# Reading a nanobody interface on LuxU

A methionine on one helix of LuxU, a Vibrio phosphorelay protein, lies against several side chains of the starting nanobody at once. It belongs to a largely hydrophobic patch, which the binder meets mainly through CDR1 and CDR2.

Target sequence: MAESYLELTKLEQLKVQVGEAMFPTLLGLFKQELNEYREQLVGGDAEQIGRICHAIKGSAPSFGAKPLTQLATEMDLLFKSGRKEELQQQVPQLLEMLSNTEQGVNKLL

Starting nanobody: EVQLVESGGGLVQAGESLRLSCAASGSISDAKFLGWYRQPPGKQREGVAAIFLRHMLWYAESVKGRFAISKANAKNTVYLQMNSLRPEDTAVYYCKVGGNGRGYWGQGTQVTVSS

Predicted complex (target, then binder):
Amino acid sequence: MAESYLELTKLEQLKVQVGEAMFPTLLGLFKQELNEYREQLVGGDAEQIGRICHAIKGSAPSFGAKPLTQLATEMDLLFKSGRKEELQQQVPQLLEMLSNTEQGVNKLL
Amino acid sequence: EVQLVESGGGLVQAGESLRLSCAASGSISDAKFLGWYRQPPGKQREGVAAIFLRHMLWYAESVKGRFAISKANAKNTVYLQMNSLRPEDTAVYYCKVGGNGRGYWGQGTQVTVSS
Repeated sequence: MAESYLELTKLEQLKVQVGEAMFPTLLGLFKQELNEYREQLVGGDAEQIGRICHAIKGSAPSFGAKPLTQLATEMDLLFKSGRKEELQQQVPQLLEMLSNTEQGVNKLL
Repeated sequence: EVQLVESGGGLVQAGESLRLSCAASGSISDAKFLGWYRQPPGKQREGVAAIFLRHMLWYAESVKGRFAISKANAKNTVYLQMNSLRPEDTAVYYCKVGGNGRGYWGQGTQVTVSS
């Protein structure tokens, strides 16, 4: 289950890039970002949701968080296309994906 | 191979500031890890501050709010601004640019904070 939310080969590549000693620290920072995004999405308007999706696209791929990256990319397109109702309808799915991705990170820590 | 040279250390009094520089012989713009470590007298080397993935900042709890890490890609230089220095900040400070394999370390610069 954790592997389905995080691609382990990407995580090994990341560990090599940042160094083994600091890799757990980097995972902790990612976990903190995921948790903060969940908090900010509660009651967030379309502008906030779009900002969060853009931020996810910037960091999540490096961690191999492919399902999260794919959903955030789709939602960013909805935001940029002005489809704000459809964007809002996707928030429960994004919250669930953020939670599942965070649980995957926890198993690595 | 990238060579790193730290500078800016010295003897200062508690409450004063110093800025450390780490000049790299090659480009640091693609580095996935840029960090400062320190080794206090008689202790193991410990992490102080880092830039991960070109943008994610981390600080040890003992230095949060007092130290700031930054970089200038055009100068291939990593900085550590150290404010409100305390005697317990006394250490040899090292920069590290990682990190295919082991990464690259500088030679260190001494910071001594007297009370």

All structures and all verdicts on binding here are computed, not measured. Numbering runs sequentially along each chain, without an antibody scheme. Each mutant is made from, and compared with, the best design so far, called the template.

## Phe33 to Met

What follows when CDR1 trades a ring for a flexible chain?

Prediction: Computed binding holds steady, and the template stays. Phe33 rests against the target's Val18 and Met22, while methionine keeps only Val18. The ring appears dispensable.

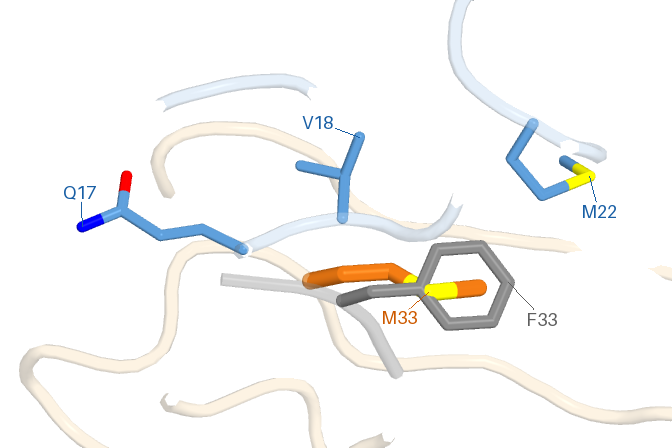
Phe33 to Met beside Gln17, Val18 and Met22, with the old side chain gray, the new one orange and target residues blue. These views use one predicted model apiece and draw its polar contacts as dashes; the text counts only contacts that most of the models share.

## Gly103 to Pro

How does a stiffer backbone in CDR3 fare?

Prediction: The mutant scores level with the template and is not kept. Neither residue makes lasting contact with LuxU, and the loop seems to accept proline's constraint.

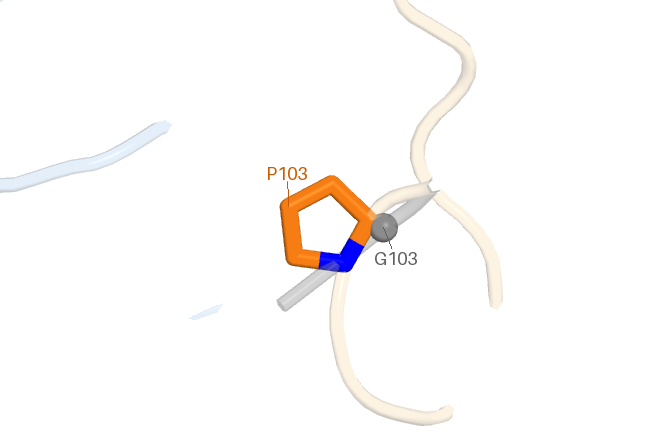
Gly103 to Pro, with no target residue near enough to draw.

## Leu53 to Asp

What does a negative charge do at this CDR2 position?

Prediction: Predicted affinity falls sharply. Leu53 lies against the target's Ser62 and Phe63, whereas the mutant cannot be placed reliably. Aspartate probably gives up hydrophobic contact and is costly to strip of water.

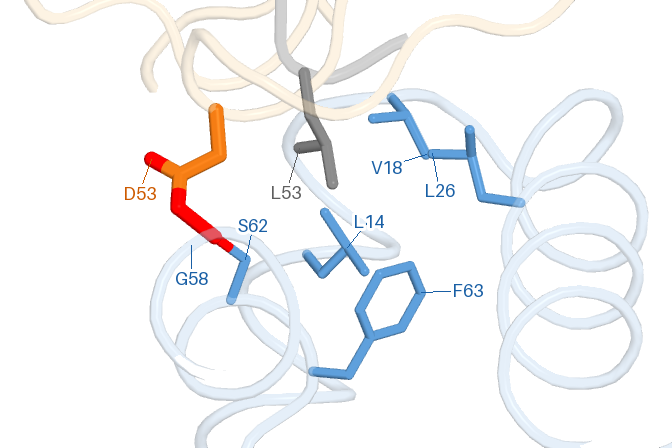
Leu53 to Asp near the target's Leu26, Ser62 and Phe63.

## Phe52 to Lys, Met56 to Leu and Leu57 to Gly

How do these CDR2 changes fare together?

Prediction: They bring a large predicted loss, with no dependable binding pose. In the template, Phe52 covers the target's Val18, Met22, Thr25, Leu26 and Leu29; Met56 meets Leu26, Leu29 and Phe63; and Leu57 grazes Leu29. Lysine in such oily surroundings is a plausible cause, but the effects cannot be separated.

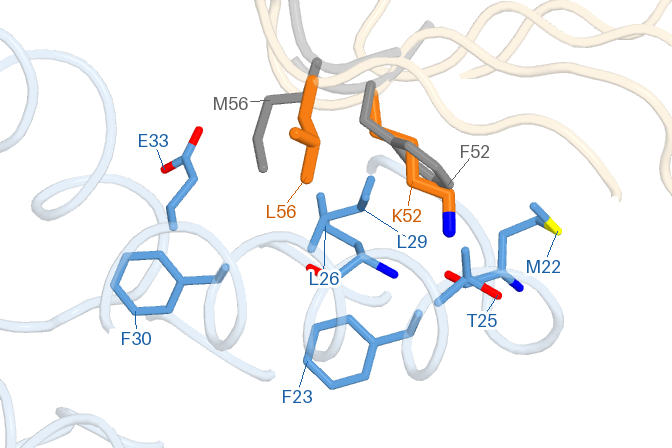
Phe52 to Lys and Met56 to Leu, overlaid on the template's pose near the target's Met22, Leu26 and Leu29.

## Lys32 to Ile

What happens when CDR1 exchanges a charge for a branched hydrocarbon?

Prediction: Computed binding is essentially unchanged, so lysine stays. Both side chains lean on the target's Gln17, a contact that apparently needs no charge.

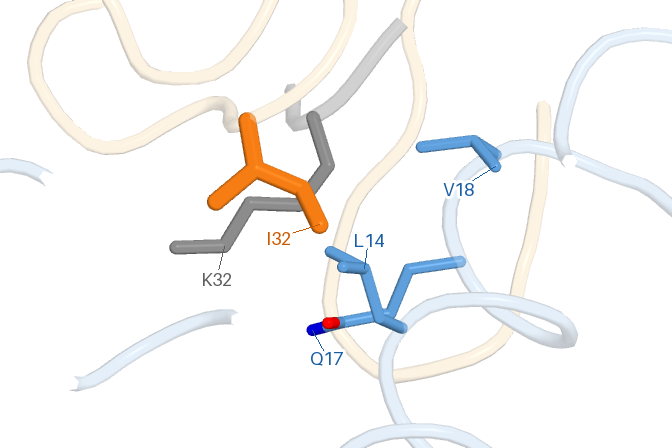
Lys32 to Ile beside the target's Leu14, Gln17 and Val18.

## Leu57 to Phe

How does an aromatic ring fare at this spot in CDR2?

Prediction: The mutant matches the template in silico and is set aside. Like leucine, phenylalanine only skims the target's Leu29, so its extra surface seems to go unused.

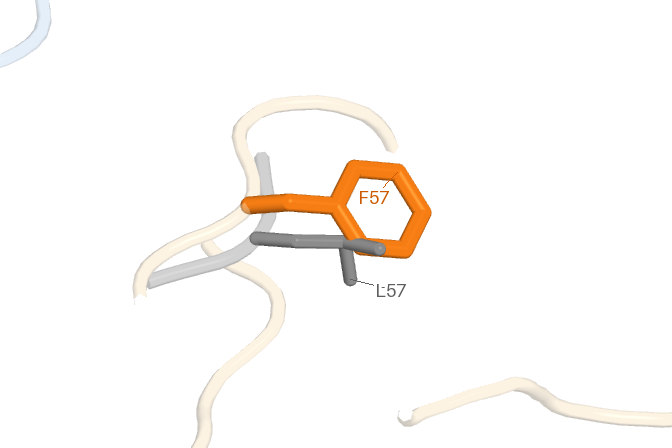
Leu57 to Phe, with no target residue close enough to show.

## Phe52 to Ile

What comes of swapping one hydrophobic CDR2 residue for another?

Prediction: The mutant scores far below the template. The phenyl ring spans the target's Val18, Met22, Thr25, Leu26 and Leu29, and with isoleucine no convincing complex emerges. A smaller, branched side chain probably cannot cover that surface.

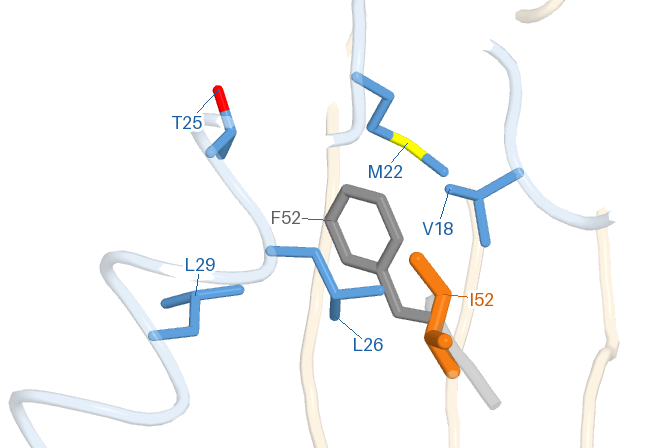
Phe52 to Ile among the target's Val18, Met22, Thr25, Leu26 and Leu29.

## Lys32 to Tyr

What is the effect of a phenol ring at this CDR1 position?

Prediction: Computed binding goes down steeply. Lysine lies along the target's Gln17, but the tyrosine mutant has no trustworthy pose. Since isoleucine is tolerated, the ring's bulk is a likelier cause than the missing charge.

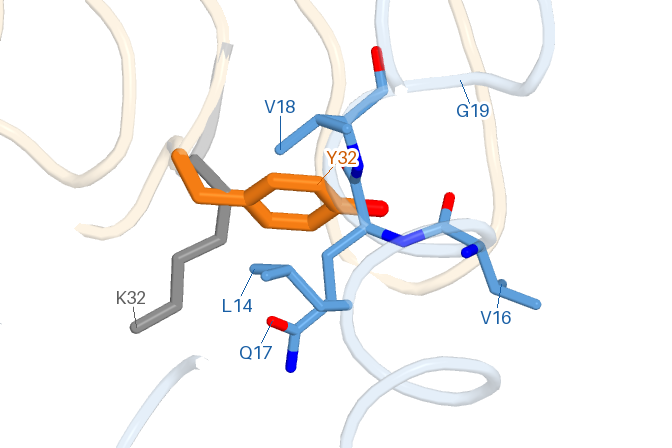
Lys32 to Tyr, overlaid on the template's pose near the target's Leu14, Gln17 and Val18.

## Leu53 to Phe

How does a larger hydrophobic residue do here in CDR2?

Prediction: It underperforms in silico. Leucine's fit against the target's Ser62 and Phe63 gives way to an uncertain pose. Phenylalanine is also nonpolar, so size or shape may be the obstacle.

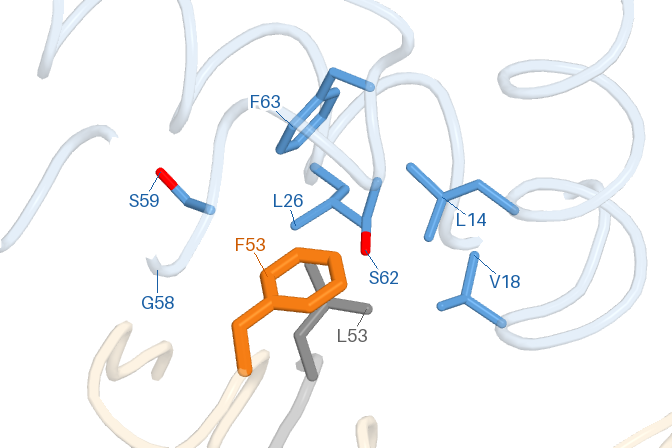
Leu53 to Phe near the target's Ser59, Ser62 and Phe63.

## Leu57 to Arg

What does a positive charge do at this CDR2 position?

Prediction: Predicted affinity barely moves, and leucine stays. Arginine brushes the target's Leu29 just as lightly, and its charge can presumably remain in water.

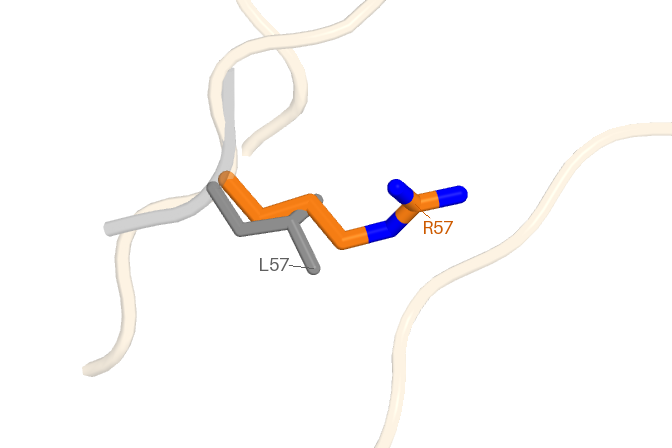
Leu57 to Arg, with no target residue in drawing range.

## Gly99 to Leu

What happens when this CDR3 glycine acquires a side chain?

Prediction: The mutant outperforms the template in silico and replaces it. Glycine grazes the target's Val16 and Gln17, and leucine only Gln17. New hydrogen bonds appear nearby, however: from the binder's Lys96 to the target's Val18 backbone, and from the binder's Gly101 backbone to Gln17. Leucine may help indirectly by favoring a loop shape that allows them.

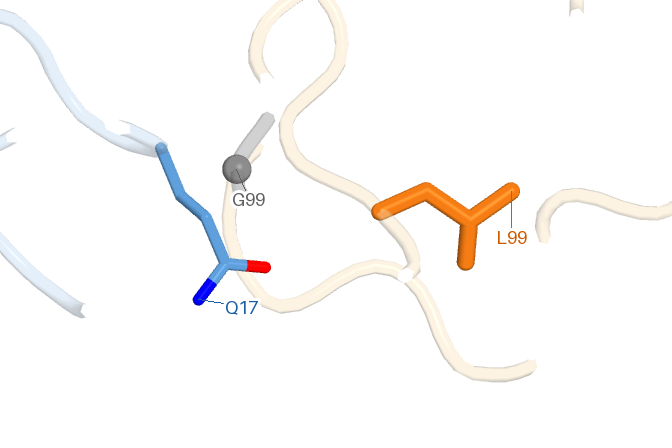
Gly99 to Leu beside the target's Gln17.

## Leu53 to Tyr

With Leu99 in place, how does tyrosine fare in CDR2?

Prediction: The predicted loss is large. Leu53 now nestles against the target's Ser59, Ser62 and Phe63, while the mutant finds no reliable position. Together with aspartate and phenylalanine, this suggests a site suited to a medium-sized nonpolar residue.

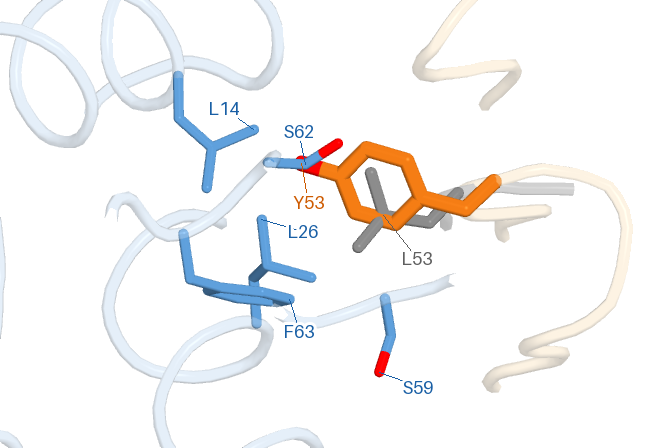
Leu53 to Tyr near the target's Ser59, Ser62 and Phe63.

## Phe33 to Ile

What does a branched side chain do at this CDR1 position?

Prediction: Predicted affinity rises, and the mutant becomes the template. Both residues touch only the target's Val18 in this background, so the contacts do not explain the gain.

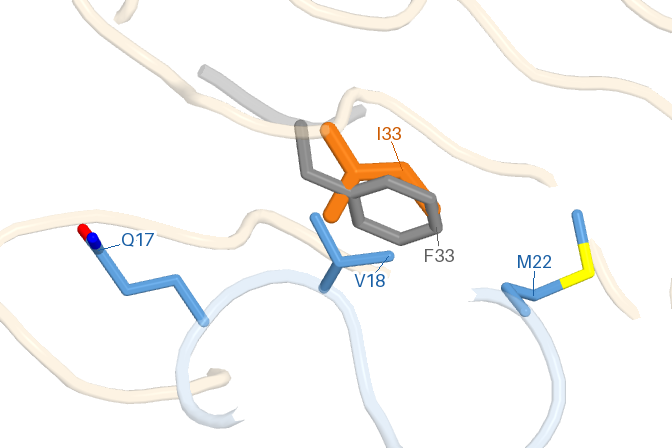
Phe33 to Ile beside the target's Gln17, Val18 and Met22.

## Ile33 to Met, Arg54 to Gly and Gly103 to Pro

What results from a change in each CDR?

Prediction: Computed binding goes up, and all three are carried forward. Met33 reaches the target's Met22 as well as Val18. Pro103 settles against Val16, where glycine only skimmed Val16 and Gln17. Position 54 has no stable contact before or after, though neighboring Leu53 picks up the target's Ser59. Met33 and Pro103 are each neutral in the starting design and Gly54 is untested alone, so no single change earns the credit.

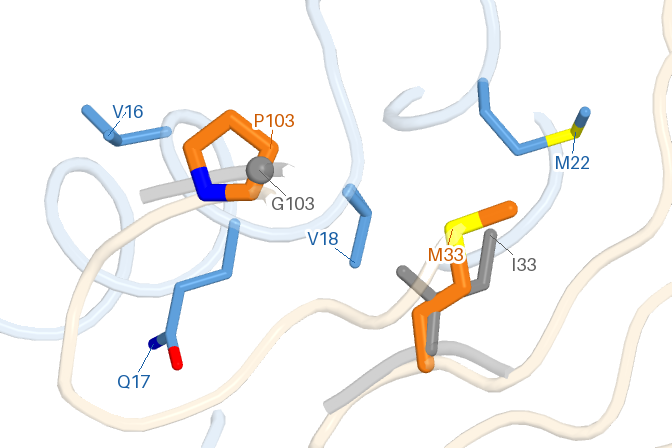
Ile33 to Met and Gly103 to Pro near the target's Val16, Val18 and Met22.

## Leu57 to Gln, Gly98 to Asn and Arg102 to Phe

How does one CDR2 change combine with two in CDR3?

Prediction: The mutant underperforms by a wide margin in silico. Gln57 grazes the target's Leu29 as leucine does. Asn98 hydrogen-bonds to the target's Val18 backbone, where glycine only brushed Gln17, and Phe102 gives up arginine's faint contact with Val16 and Gln17.

Elsewhere, the binder's Phe52, Leu53 and Met56 gain the target's Thr25, Leu14 and Leu26, respectively. But the binder's Lys32 loses Leu14 and its hydrogen bond to Ser62, and framework Tyr37 leaves Met22. These losses may outweigh the gains, though no one change can be blamed.

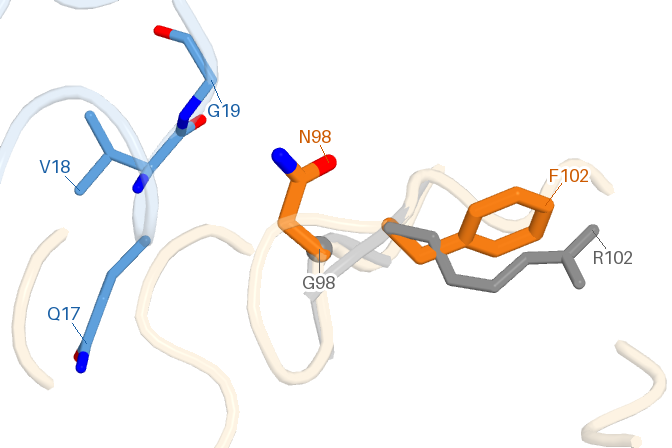
Gly98 to Asn and Arg102 to Phe near the target's Gln17, Val18 and Gly19.

## Leu57 to Trp

How does the largest side chain fare at this CDR2 position?

Prediction: The mutant scores on a par with the template, which stays. Tryptophan, like leucine, makes only glancing contact with the target's Leu29, consistent with a position at the rim.

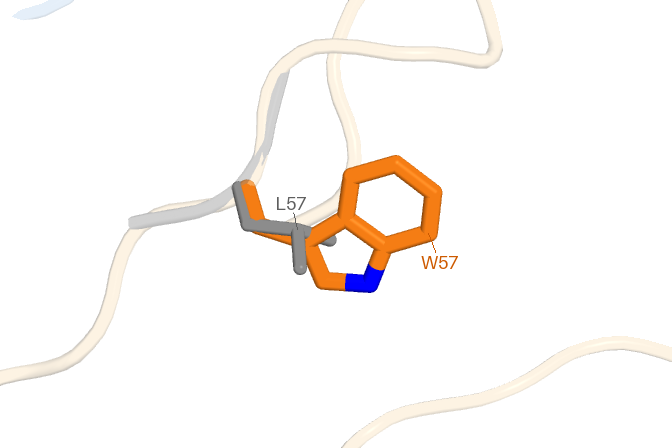
Leu57 to Trp, with no target residue near enough to appear.

## Phe52 to Val

What does a compact hydrophobic residue do here in CDR2?

Prediction: Predicted affinity drops heavily. Phe52 bridges the target's Val18, Met22, Leu26 and Leu29, and the valine mutant yields no credible pose. As with isoleucine, hydrophobicity without the ring's reach seems insufficient.

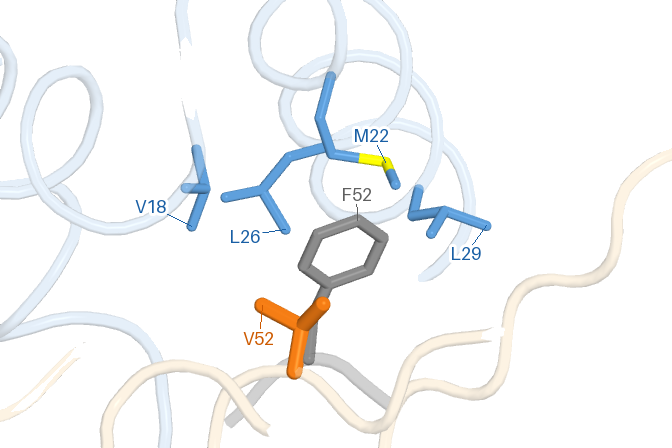
Phe52 to Val among the target's Val18, Met22, Leu26 and Leu29.

## The resulting design

The best design carries Met33, Gly54, Leu99 and Pro103. It scores far above the starting nanobody in silico, with a confidently modelled interface.

Final nanobody: EVQLVESGGGLVQAGESLRLSCAASGSISDAKMLGWYRQPPGKQREGVAAIFLGHMLWYAESVKGRFAISKANAKNTVYLQMNSLRPEDTAVYYCKVGLNGRPYWGQGTQVTVSS

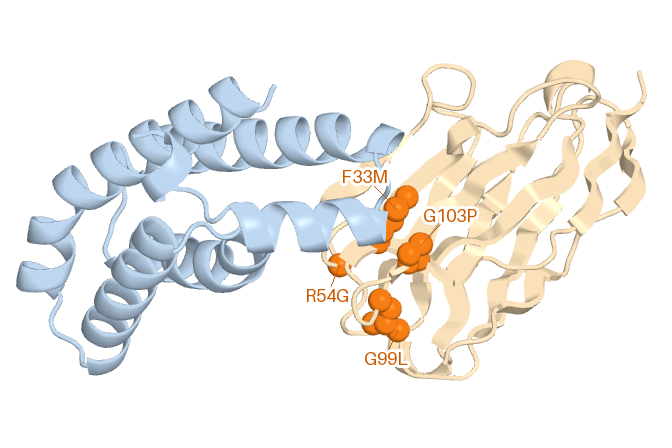
The whole final complex, with the target pale blue, the binder pale orange and side chains that differ from the start as orange spheres.

## What LuxU wants from a binder

The predictions favor a hydrophobic CDR2 core: phenylalanine at 52 over the target's Val18, Met22, Leu26 and Leu29, and leucine at 53 against Ser59, Ser62 and Phe63. Around it, the binder's Tyr37 and Trp58 meet Met22, Met56 reaches Leu29, Phe30 and Phe63, and His55 hydrogen-bonds to Glu33, although none of these is tested alone.

In CDR1, they favor a nonaromatic residue at 32, where lysine ends up hydrogen-bonded to the target's Ser62, and methionine or isoleucine at 33 against Val18. In CDR3, they favor Leu99, accompanied by hydrogen bonds from Lys96 and Gly101 to the target's Val18 and Gln17, with Pro103 resting on Val16. Position 57 accepts aromatic or positively charged residues with no predicted benefit.

The changes the predictions argue against are smaller branched residues at 52, aspartate or aromatic rings at 53, and tyrosine at 32.